The target was the tellurite resistance protein TerB from Paracoccaceae.

Target sequence: MSAVRGAEAVAKITTLPLHEALVIGALRARCDGAAAHGTFVDELAGLMGPATAERIEAALDGFFDLVLRHGRRPVLRHSASCACVGADEAVLAHLVSIATGGDSEDAMLMACLLVRADMAPAVVSQARLLGLELQRGTPDHPHPPAVQGRAVTLH

Starting nanobody, numbered sequentially along the chain: EVQLVESGGGLVQPGGSLRLSCAASGVTFRPIAMGWFRQAPGKGREFVATHIKFFRIDRTNYADSVKGRFTISRDNAGNSVYLQMNSLRAEDTAVYYCLFSRNWEVEPGSRYDYWGQGTQVTVSS

Modelled complex:
């Protein structure tokens, strides 16, 4: 019996960084249709203001237009109300994180796993734009775990 | 400026009930999380309950010590949060703080969180 690995639950949505959860919520809303998409954008505007939500909406459209049209296979998603995160959803959201704050080579490699190789540069560019707009619209990250380095005494 | 004001605290006998309210003013955003923490004398702040709502996510979470006795709710406008406390015990004695957050995770000291000044709950025979 083969497993549907793209739909396999890999996390709870509320354990992800907020910007990754927003990418997943946007995917689910887009796939549910124009009314659900409109509701999601209205809620973004409530969270971060209408001007910021408009820029994020445009970036989401650009990103999903490329990824869903040029994907190597259909992206499996969970329902919009599901607390669980599917493997495909997690990979898409993580690509946005890597493209925004990580090594561009790592982002390119990840994009090549998701879409045709000739589309990977465009996907990374759109993922980076989306991630930067999400950073502008979301609160600061939770404090990172303390990494105790060697203290330097200034006296 | 955002200001949260708790009310409904007081002195109550074991087994009694209280309902805490928290009203927000100056809020220009719709919070993702609303909740309650408490702090007993000489202890750190302890999680009590949260209500998380965004898009199609609508979930409540409770500390194990209060499950079945406490109920969190929020009004339709989203500017007030409530804590119904039933079957109160001496160990529930604490200052109760409400919070609003623009994030899923609610941690004391986070910059995304807005905290009330606290309301005293004392459970004593």
């Amino acid at each position: 019996m083969s497993a549907v690995r793209g739909a396999e639950a890999v996390a709870k949505i509320t354990t992800l960084p907020l910007h990754e959860a927003l990418v997943i919520g946007a995917l689910r809303a887009r796939c549910d249709g124009a009314a659900a998409h409109g509701t999601f954008v209205d809620e973004l505007a409530g969270l971060m203001g209408p001007a910021t939500a408009e820029r994020i909406e445009a970036a989401l459209d650009g990103f999903f237009d490329l990824v869903l049209r040029h994907g190597r296979r259909p992206v499996l998603r969970h329902s919009a109300s599901c607390a669980c995160v599917g493997a495909d959803e997690a990979v898409l959201a993580h690509l946005v994180s890597i493209a925004t704050g990580g090594d561009s080579e790592d982002a390119m490699l990840m994009a090549c796993l998701l879409v045709r190789a000739d589309m990977a540069p465009a996907v990374v560019s759109q993922a980076r734009l989306l991630g930067l707009e999400l950073q502008r619209g979301t609160p600061d990250h939770p404090h990172p775990p303390a990494v105790q380095g060697r203290a330097v005494t200034l006296h | 400026e955002v200001q949260l004001v708790e009310s409904g605290g007081g002195l109550v006998q074991p087994g009694g009930s209280l309902r805490l309210s928290c009203a927000a003013s100056g809020v220009t955003f719709r919070p993702i999380a609303m909740g309650w923490f408490r702090q007993a004398p000489g202890k750190g702040r302890e999680f009590v309950a949260t209500h998380i709502k965004f898009f199609r996510i609508d979930r409540t979470n409770y500390a194990d010590s209060v499950k079945g006795r406490f109920t969190i709710s929020r009004d339709n406008a989203g500017n007030s949060v409530y804590l119904q406390m039933n079957s109160l015990r001496a160990e529930d004695t604490a200052v109760y703080y409400c919070l609003f957050s623009r994030n899923w995770e609610v941690e004391p000291g986070s910059r995304y969180d807005y905290w009330g000044q606290g309301t005293q709950v004392t459970v004593s025979s």

All structures and binding effects described here were computed predictions, not experimental findings.

R30Q+F55I was predicted to weaken binding to the target. In the parent sequence, R30 in CDR1 formed a backbone-to-backbone hydrogen bond with target G46, and F55 in CDR2 lay against target A29, A36, T39, F40 and E43. The mutant could not be placed reliably. Isoleucine may have covered that helical surface less well than a flat ring, although the two mutations were not separated.

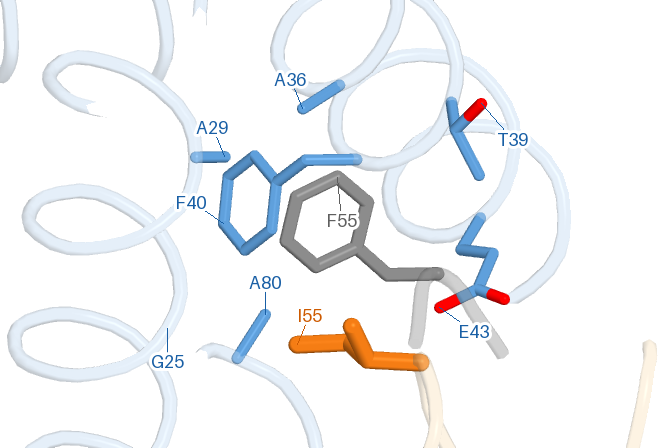
F55I is shown with target A29, A36, T39, F40 and E43, with the old side chain gray, the new one orange and target residues blue. Here and below, any dashes link polar atoms that lie close in one sampled model; a bond that most other predictions lack is treated as absent in the text.

In predicted binding, R30T+R102M put the nanobody on par with the parent sequence, which was retained. T30 preserved the bond to target G46, as a main-chain interaction would allow. In CDR3, M102 replaced a hydrogen bond to the target L47 backbone with packing against that residue. The binder shifted, losing its contacts with target T14 through I52 and target D140 through Y112.

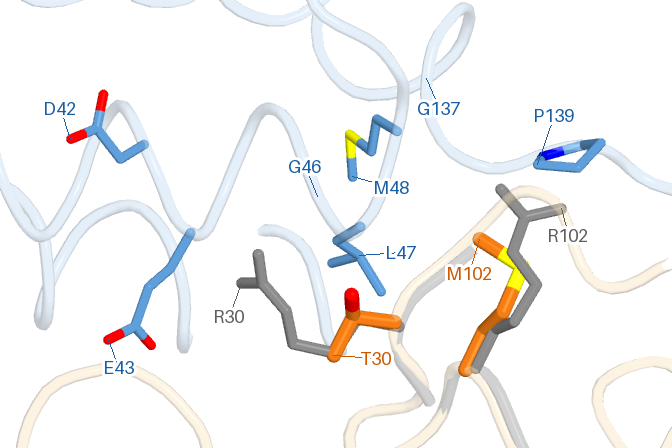
R30T and R102M are shown with target G46, L47, M48 and P139.

For the R59A+E105R variant, the computed affinity improved, and it became the parent sequence. Shortening CDR2 residue 59 removed its contact with target A83, while nearby binder I57 gained one with target S81. In CDR3, E105 had only grazed target T15, and the longer arginine brushed target T14, T15 and L16. These light contacts did not clearly explain the gain.

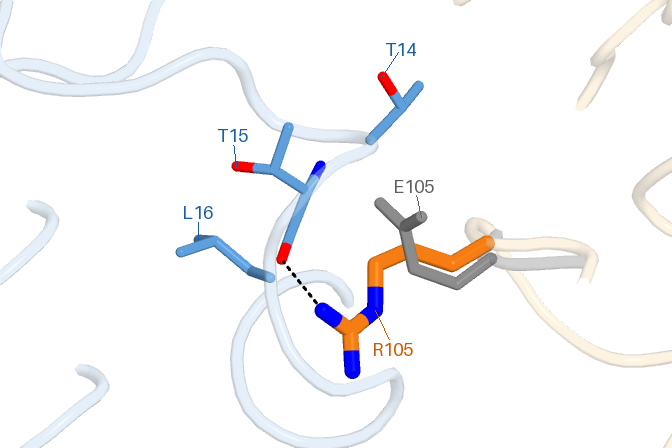
E105R is shown with target T14, T15 and L16, with the old binder laid onto the new pose.

According to the prediction, R30H+P31I+W104T left the nanobody binding more tightly, and all three mutations were carried forward. H30 rested against target L47 instead of G46, and position 31 had no persistent contact before or after. In CDR3, W104 had covered target T14, L18 and A21. The smaller threonine kept A21 and hydrogen-bonded to the target L16 backbone. As the binder shifted, its F54 left target F40, E43 and L44 for I13, L18 and A21, possibly using space the tryptophan had vacated.

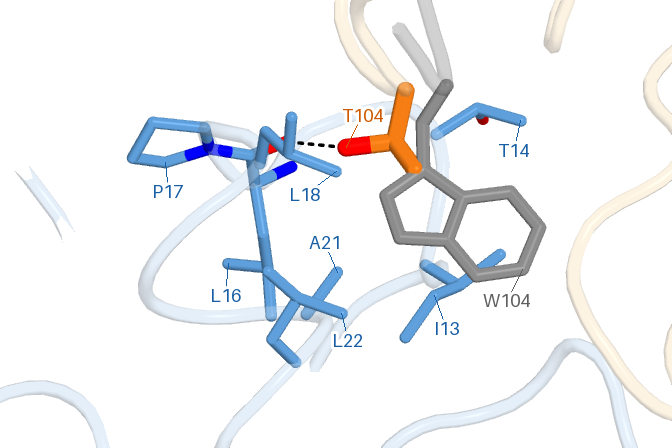
W104T is shown with target T14, L16, L18 and A21.

R56M+Y112G was predicted to strengthen binding and gave the next parent sequence. In CDR2, M56 kept the arginine's contacts with target A80 and S81 and added A36, a plausible fit for an uncharged, flexible chain among small residues. Y112 in CDR3 had by then no stable contact to lose, and glycine only skimmed target P139. The binder moved again, taking its F55 from target L22, E43 and L44 toward G25, A29 and A36.

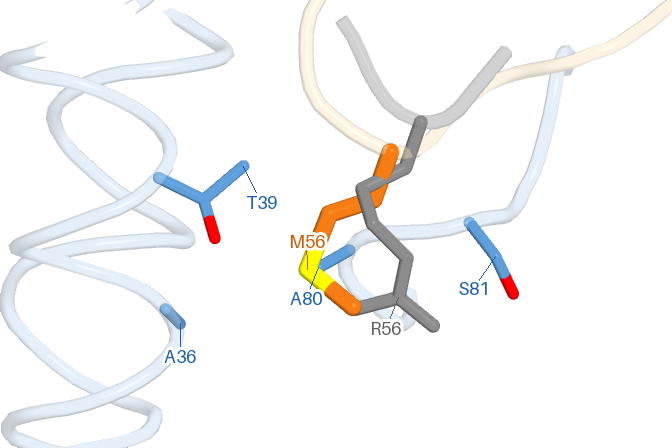
R56M is shown with target A36, T39, A80 and S81.

In modelled binding, F29V+F54R made the nanobody far inferior to the parent sequence. F29 in CDR1 had made only marginal contact with target G46, whereas F54 in CDR2 had occupied a nonpolar patch formed by target I13, A21 and L22. No dependable binding geometry emerged. Placing a charge on that patch was the likelier cause, though F29V could have contributed.

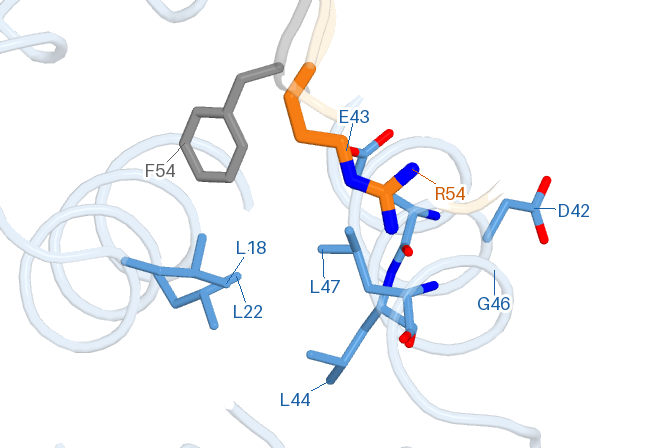
F54R is shown with target L18, L22, E43 and L47, with the variant laid onto the earlier design's pose.

For the F54W+S110R variant, the predicted affinity declined sharply. W54 retained target A21 and L22 but exchanged I13 for E43, suggesting that the larger ring could not sit as phenylalanine had. CDR3 position 110, previously without a lasting contact, formed a salt bridge with target D140, but this did not rescue the design.

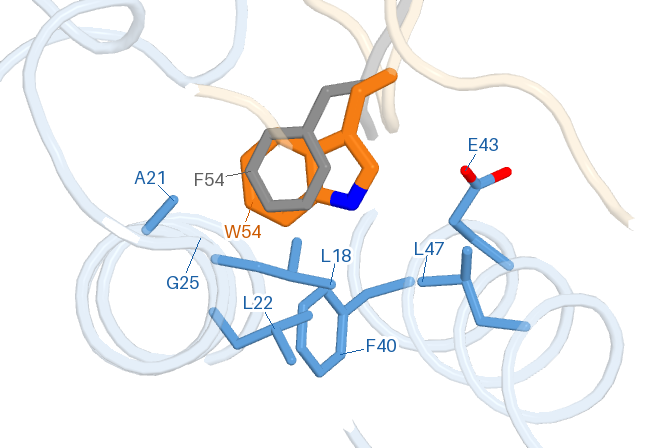
F54W is shown with target A21, L22 and E43.

K53S+I57L+S110R left the nanobody binding about as tightly in the prediction, and was not adopted. CDR2 position 53 remained at the fringe of target E43. L57 kept target I13 and A83 but lost the isoleucine's contacts with S81 and C82, while R110 merely brushed target H141. Because S110R was tolerated here, F54W was the more probable source of the preceding loss.

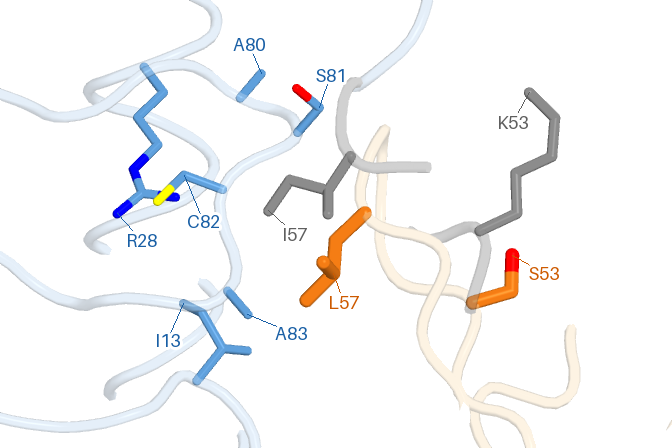
I57L and K53S are shown with target I13, S81, C82 and A83.

F54S+F55V+R102F was predicted to weaken binding greatly, and the complex had no well-defined arrangement. The design removed the F54 ring from target I13, A21 and L22, and the F55 ring from target G25, A29, A36, T39, F40 and A80. It also eliminated the arginine that bonded to the target L47 backbone. Since R102M had been tolerated earlier, the lost CDR2 packing probably mattered most.

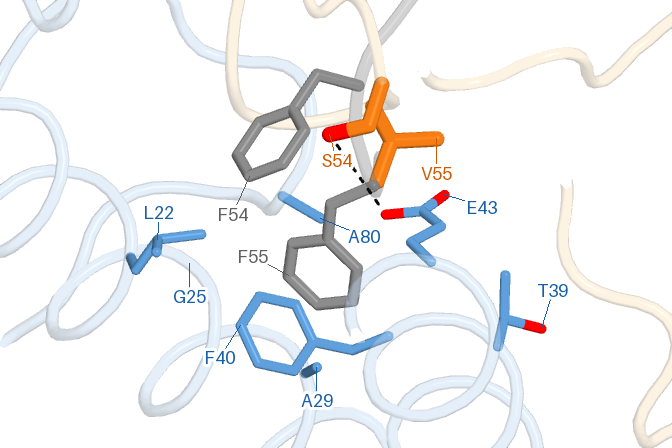
F54S and F55V are shown with target L22, G25, A29, T39 and F40.

In computed binding, I32V+N103E made the nanobody comparable to the parent sequence, which stayed in place. I32 in CDR1 had pressed against target L18 and L47, whereas the shorter valine only grazed target E43 and L47. In CDR3, N103 had scarcely met target L18 and P139, but E103 lay against L18 and hydrogen-bonded to its backbone. In the shifted complex, binder T104 also bonded to that backbone and binder F54 lost target I13. New polar contacts may have offset the lost packing.

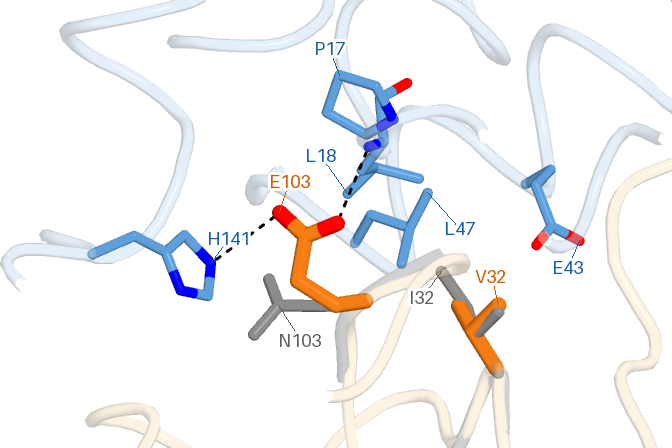
I32V and N103E are shown with target L18, E43 and L47, with the old binder laid onto the new pose.

For the F55Y+R105W variant, the expected affinity fell steeply, and its position on the target was uncertain. Tyrosine added a hydroxyl to a ring that had sat among target G25, A29, F40 and their neighbours, perhaps with little room to spare. Tryptophan replaced an arginine that now lay along target T15, L16 and P17. Either mutation could have been responsible.

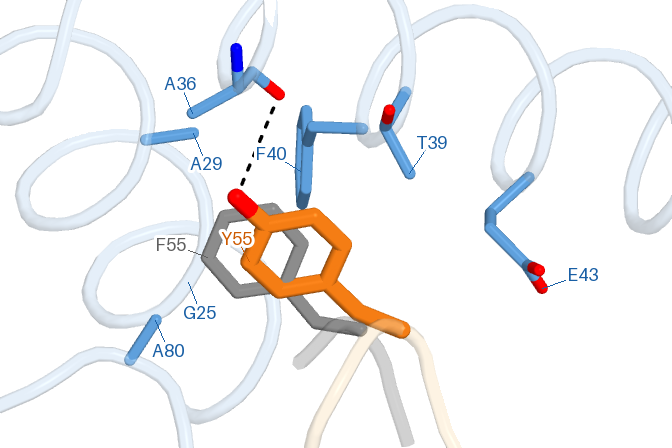
F55Y is shown with target G25, A29, A36, T39 and F40.

F54Y+F55Y left the nanobody binding far less tightly in the model. Y54 hydrogen-bonded to the backbone of target A21 and L22 but lost I13. Y55 kept target A29, T39 and F40 and gained a backbone hydrogen bond with E43, but lost G25, A36 and A80. The binder shifted, and its I57 also left target I13. Accommodating the hydroxyls apparently cost more in nonpolar packing than the new bonds returned.

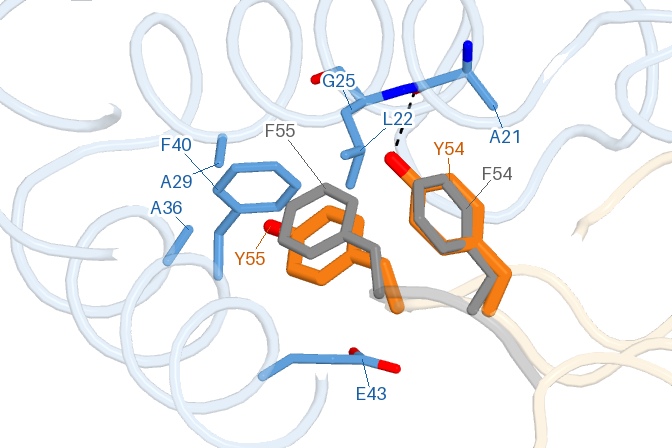
F54Y and F55Y are shown with target A21, L22, A29, F40 and E43.

I32L+I57P was predicted to weaken binding severely, leaving no reliable model of the complex. Leucine changed the branching of the side chain that met target L18 and L47. Proline replaced the isoleucine spanning target I13, S81, C82 and A83, and its constrained backbone may have distorted CDR2. Their separate effects were unknown.

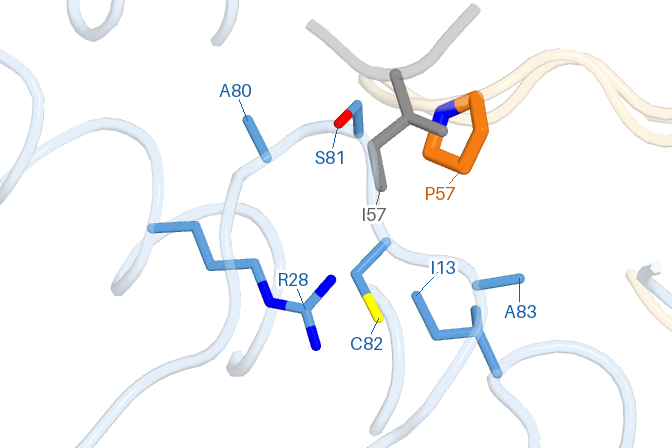
I57P is shown with target I13, S81, C82 and A83.

In predicted binding, F29Y+T104M made the nanobody superior to the parent sequence, which it replaced. F29 had only skirted target G46, whereas Y29 settled against target L47 and M48. M104 gave up threonine's hydrogen bond to target L16 but extended its packing from A21 to I13, T14 and L18, a surface plausibly suited to a flexible nonpolar chain. With the accompanying shift, binder R105 gained a hydrogen bond to the target T15 backbone, and binder I57 lost target A83.

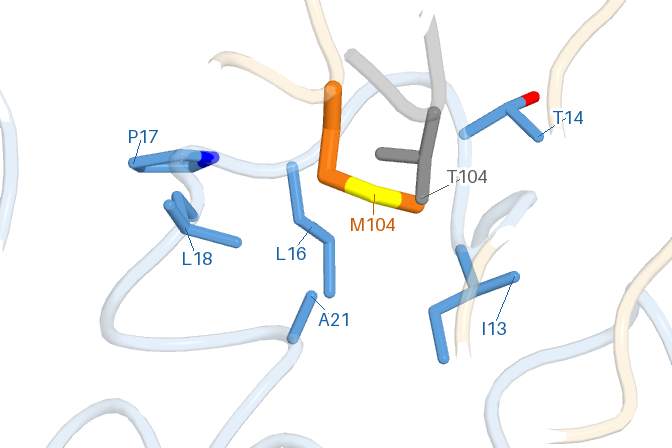
T104M is shown with target I13, T14, L16, L18 and A21.

For the I32L+F54E variant, the computed affinity dropped markedly, and no trustworthy placement was found. Glutamate put a carboxylate where F54 had contacted target I13, L18, A21 and L22, probably an expensive place to bury a charge. I32L again altered the side chain facing target L18 and L47, so it also remained suspect.

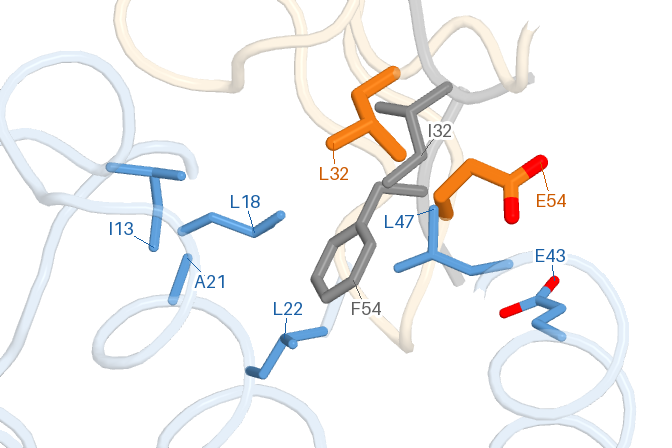
I32L and F54E are shown with target I13, L18, A21, L22 and L47.

By prediction, F54V+R105E left the nanobody binding much less tightly. Valine, though nonpolar, was evidently too short to hold the F54 patch and only brushed target E43 and L47. E105 lost the arginine's hydrogen bond and its packing along target T15 to P17, keeping just a faint contact with T15. The binder shifted, and its F55 slid from target G25, A29 and T39 toward L22 and E43.

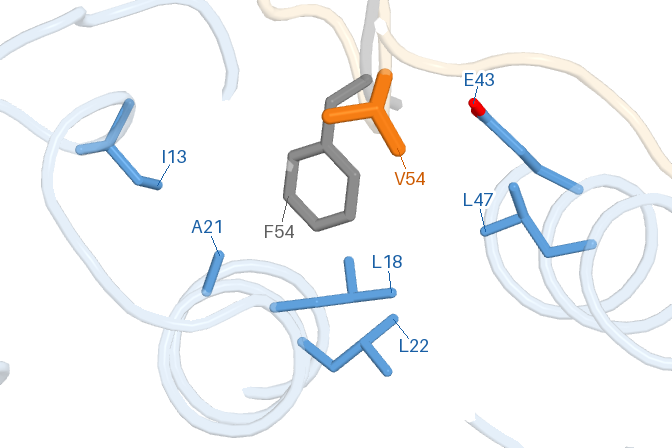
F54V is shown with target I13, L18, A21, L22, E43 and L47.

The best design was therefore the one obtained with F29Y+T104M. It differed from the start by F29Y+R30H+P31I+R56M+R59A+W104M+E105R+Y112G and was predicted to bind far better, with a confidently modelled interface.

Final sequence: EVQLVESGGGLVQPGGSLRLSCAASGVTYHIIAMGWFRQAPGKGREFVATHIKFFMIDATNYADSVKGRFTISRDNAGNSVYLQMNSLRAEDTAVYYCLFSRNMRVEPGSRGDYWGQGTQVTVSS

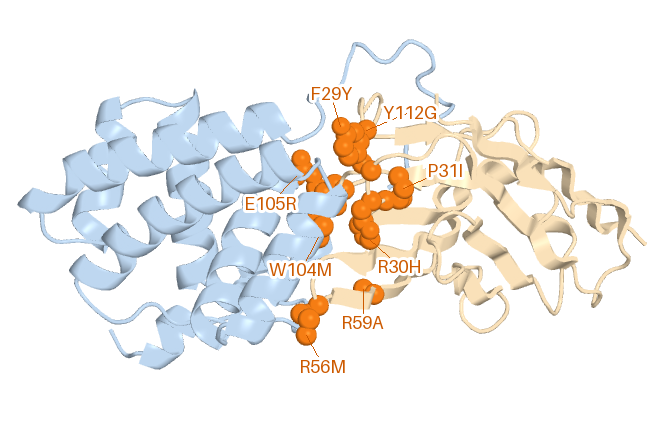
The whole final complex is shown with the target pale blue, the binder pale orange and side chains that differ from the start as orange spheres.

Overall, the predictions favored a nonpolar CDR2 core, with binder F54 on target I13, L18, A21 and L22, and binder F55 on target G25, A29, T39, F40 and A80. Beside them, binder M56 and I57 covered the target loop from A80 to C82. In CDR3, flexible M104 suited the target surface from I13 to A21, while the long arginines at 102 and 105 reached the backbone of target L47 and T15, although a design with methionine at 102 was tolerated. In CDR1, aromatic Y29, H30 and branched I32 gathered around target L47, with H30 bonding to target G46 through its main chain.

The predictions disfavored every design that replaced binder F54 or F55, whether with a smaller, larger, hydroxylated or charged residue, as well as those carrying I32L or I57P. Because mutations always came in combination, these assignments remained inferences. What the models favored most consistently was preserving both phenylalanines and extending the packing around them, since added hydrogen bonds or a salt bridge did not rescue designs that replaced these rings.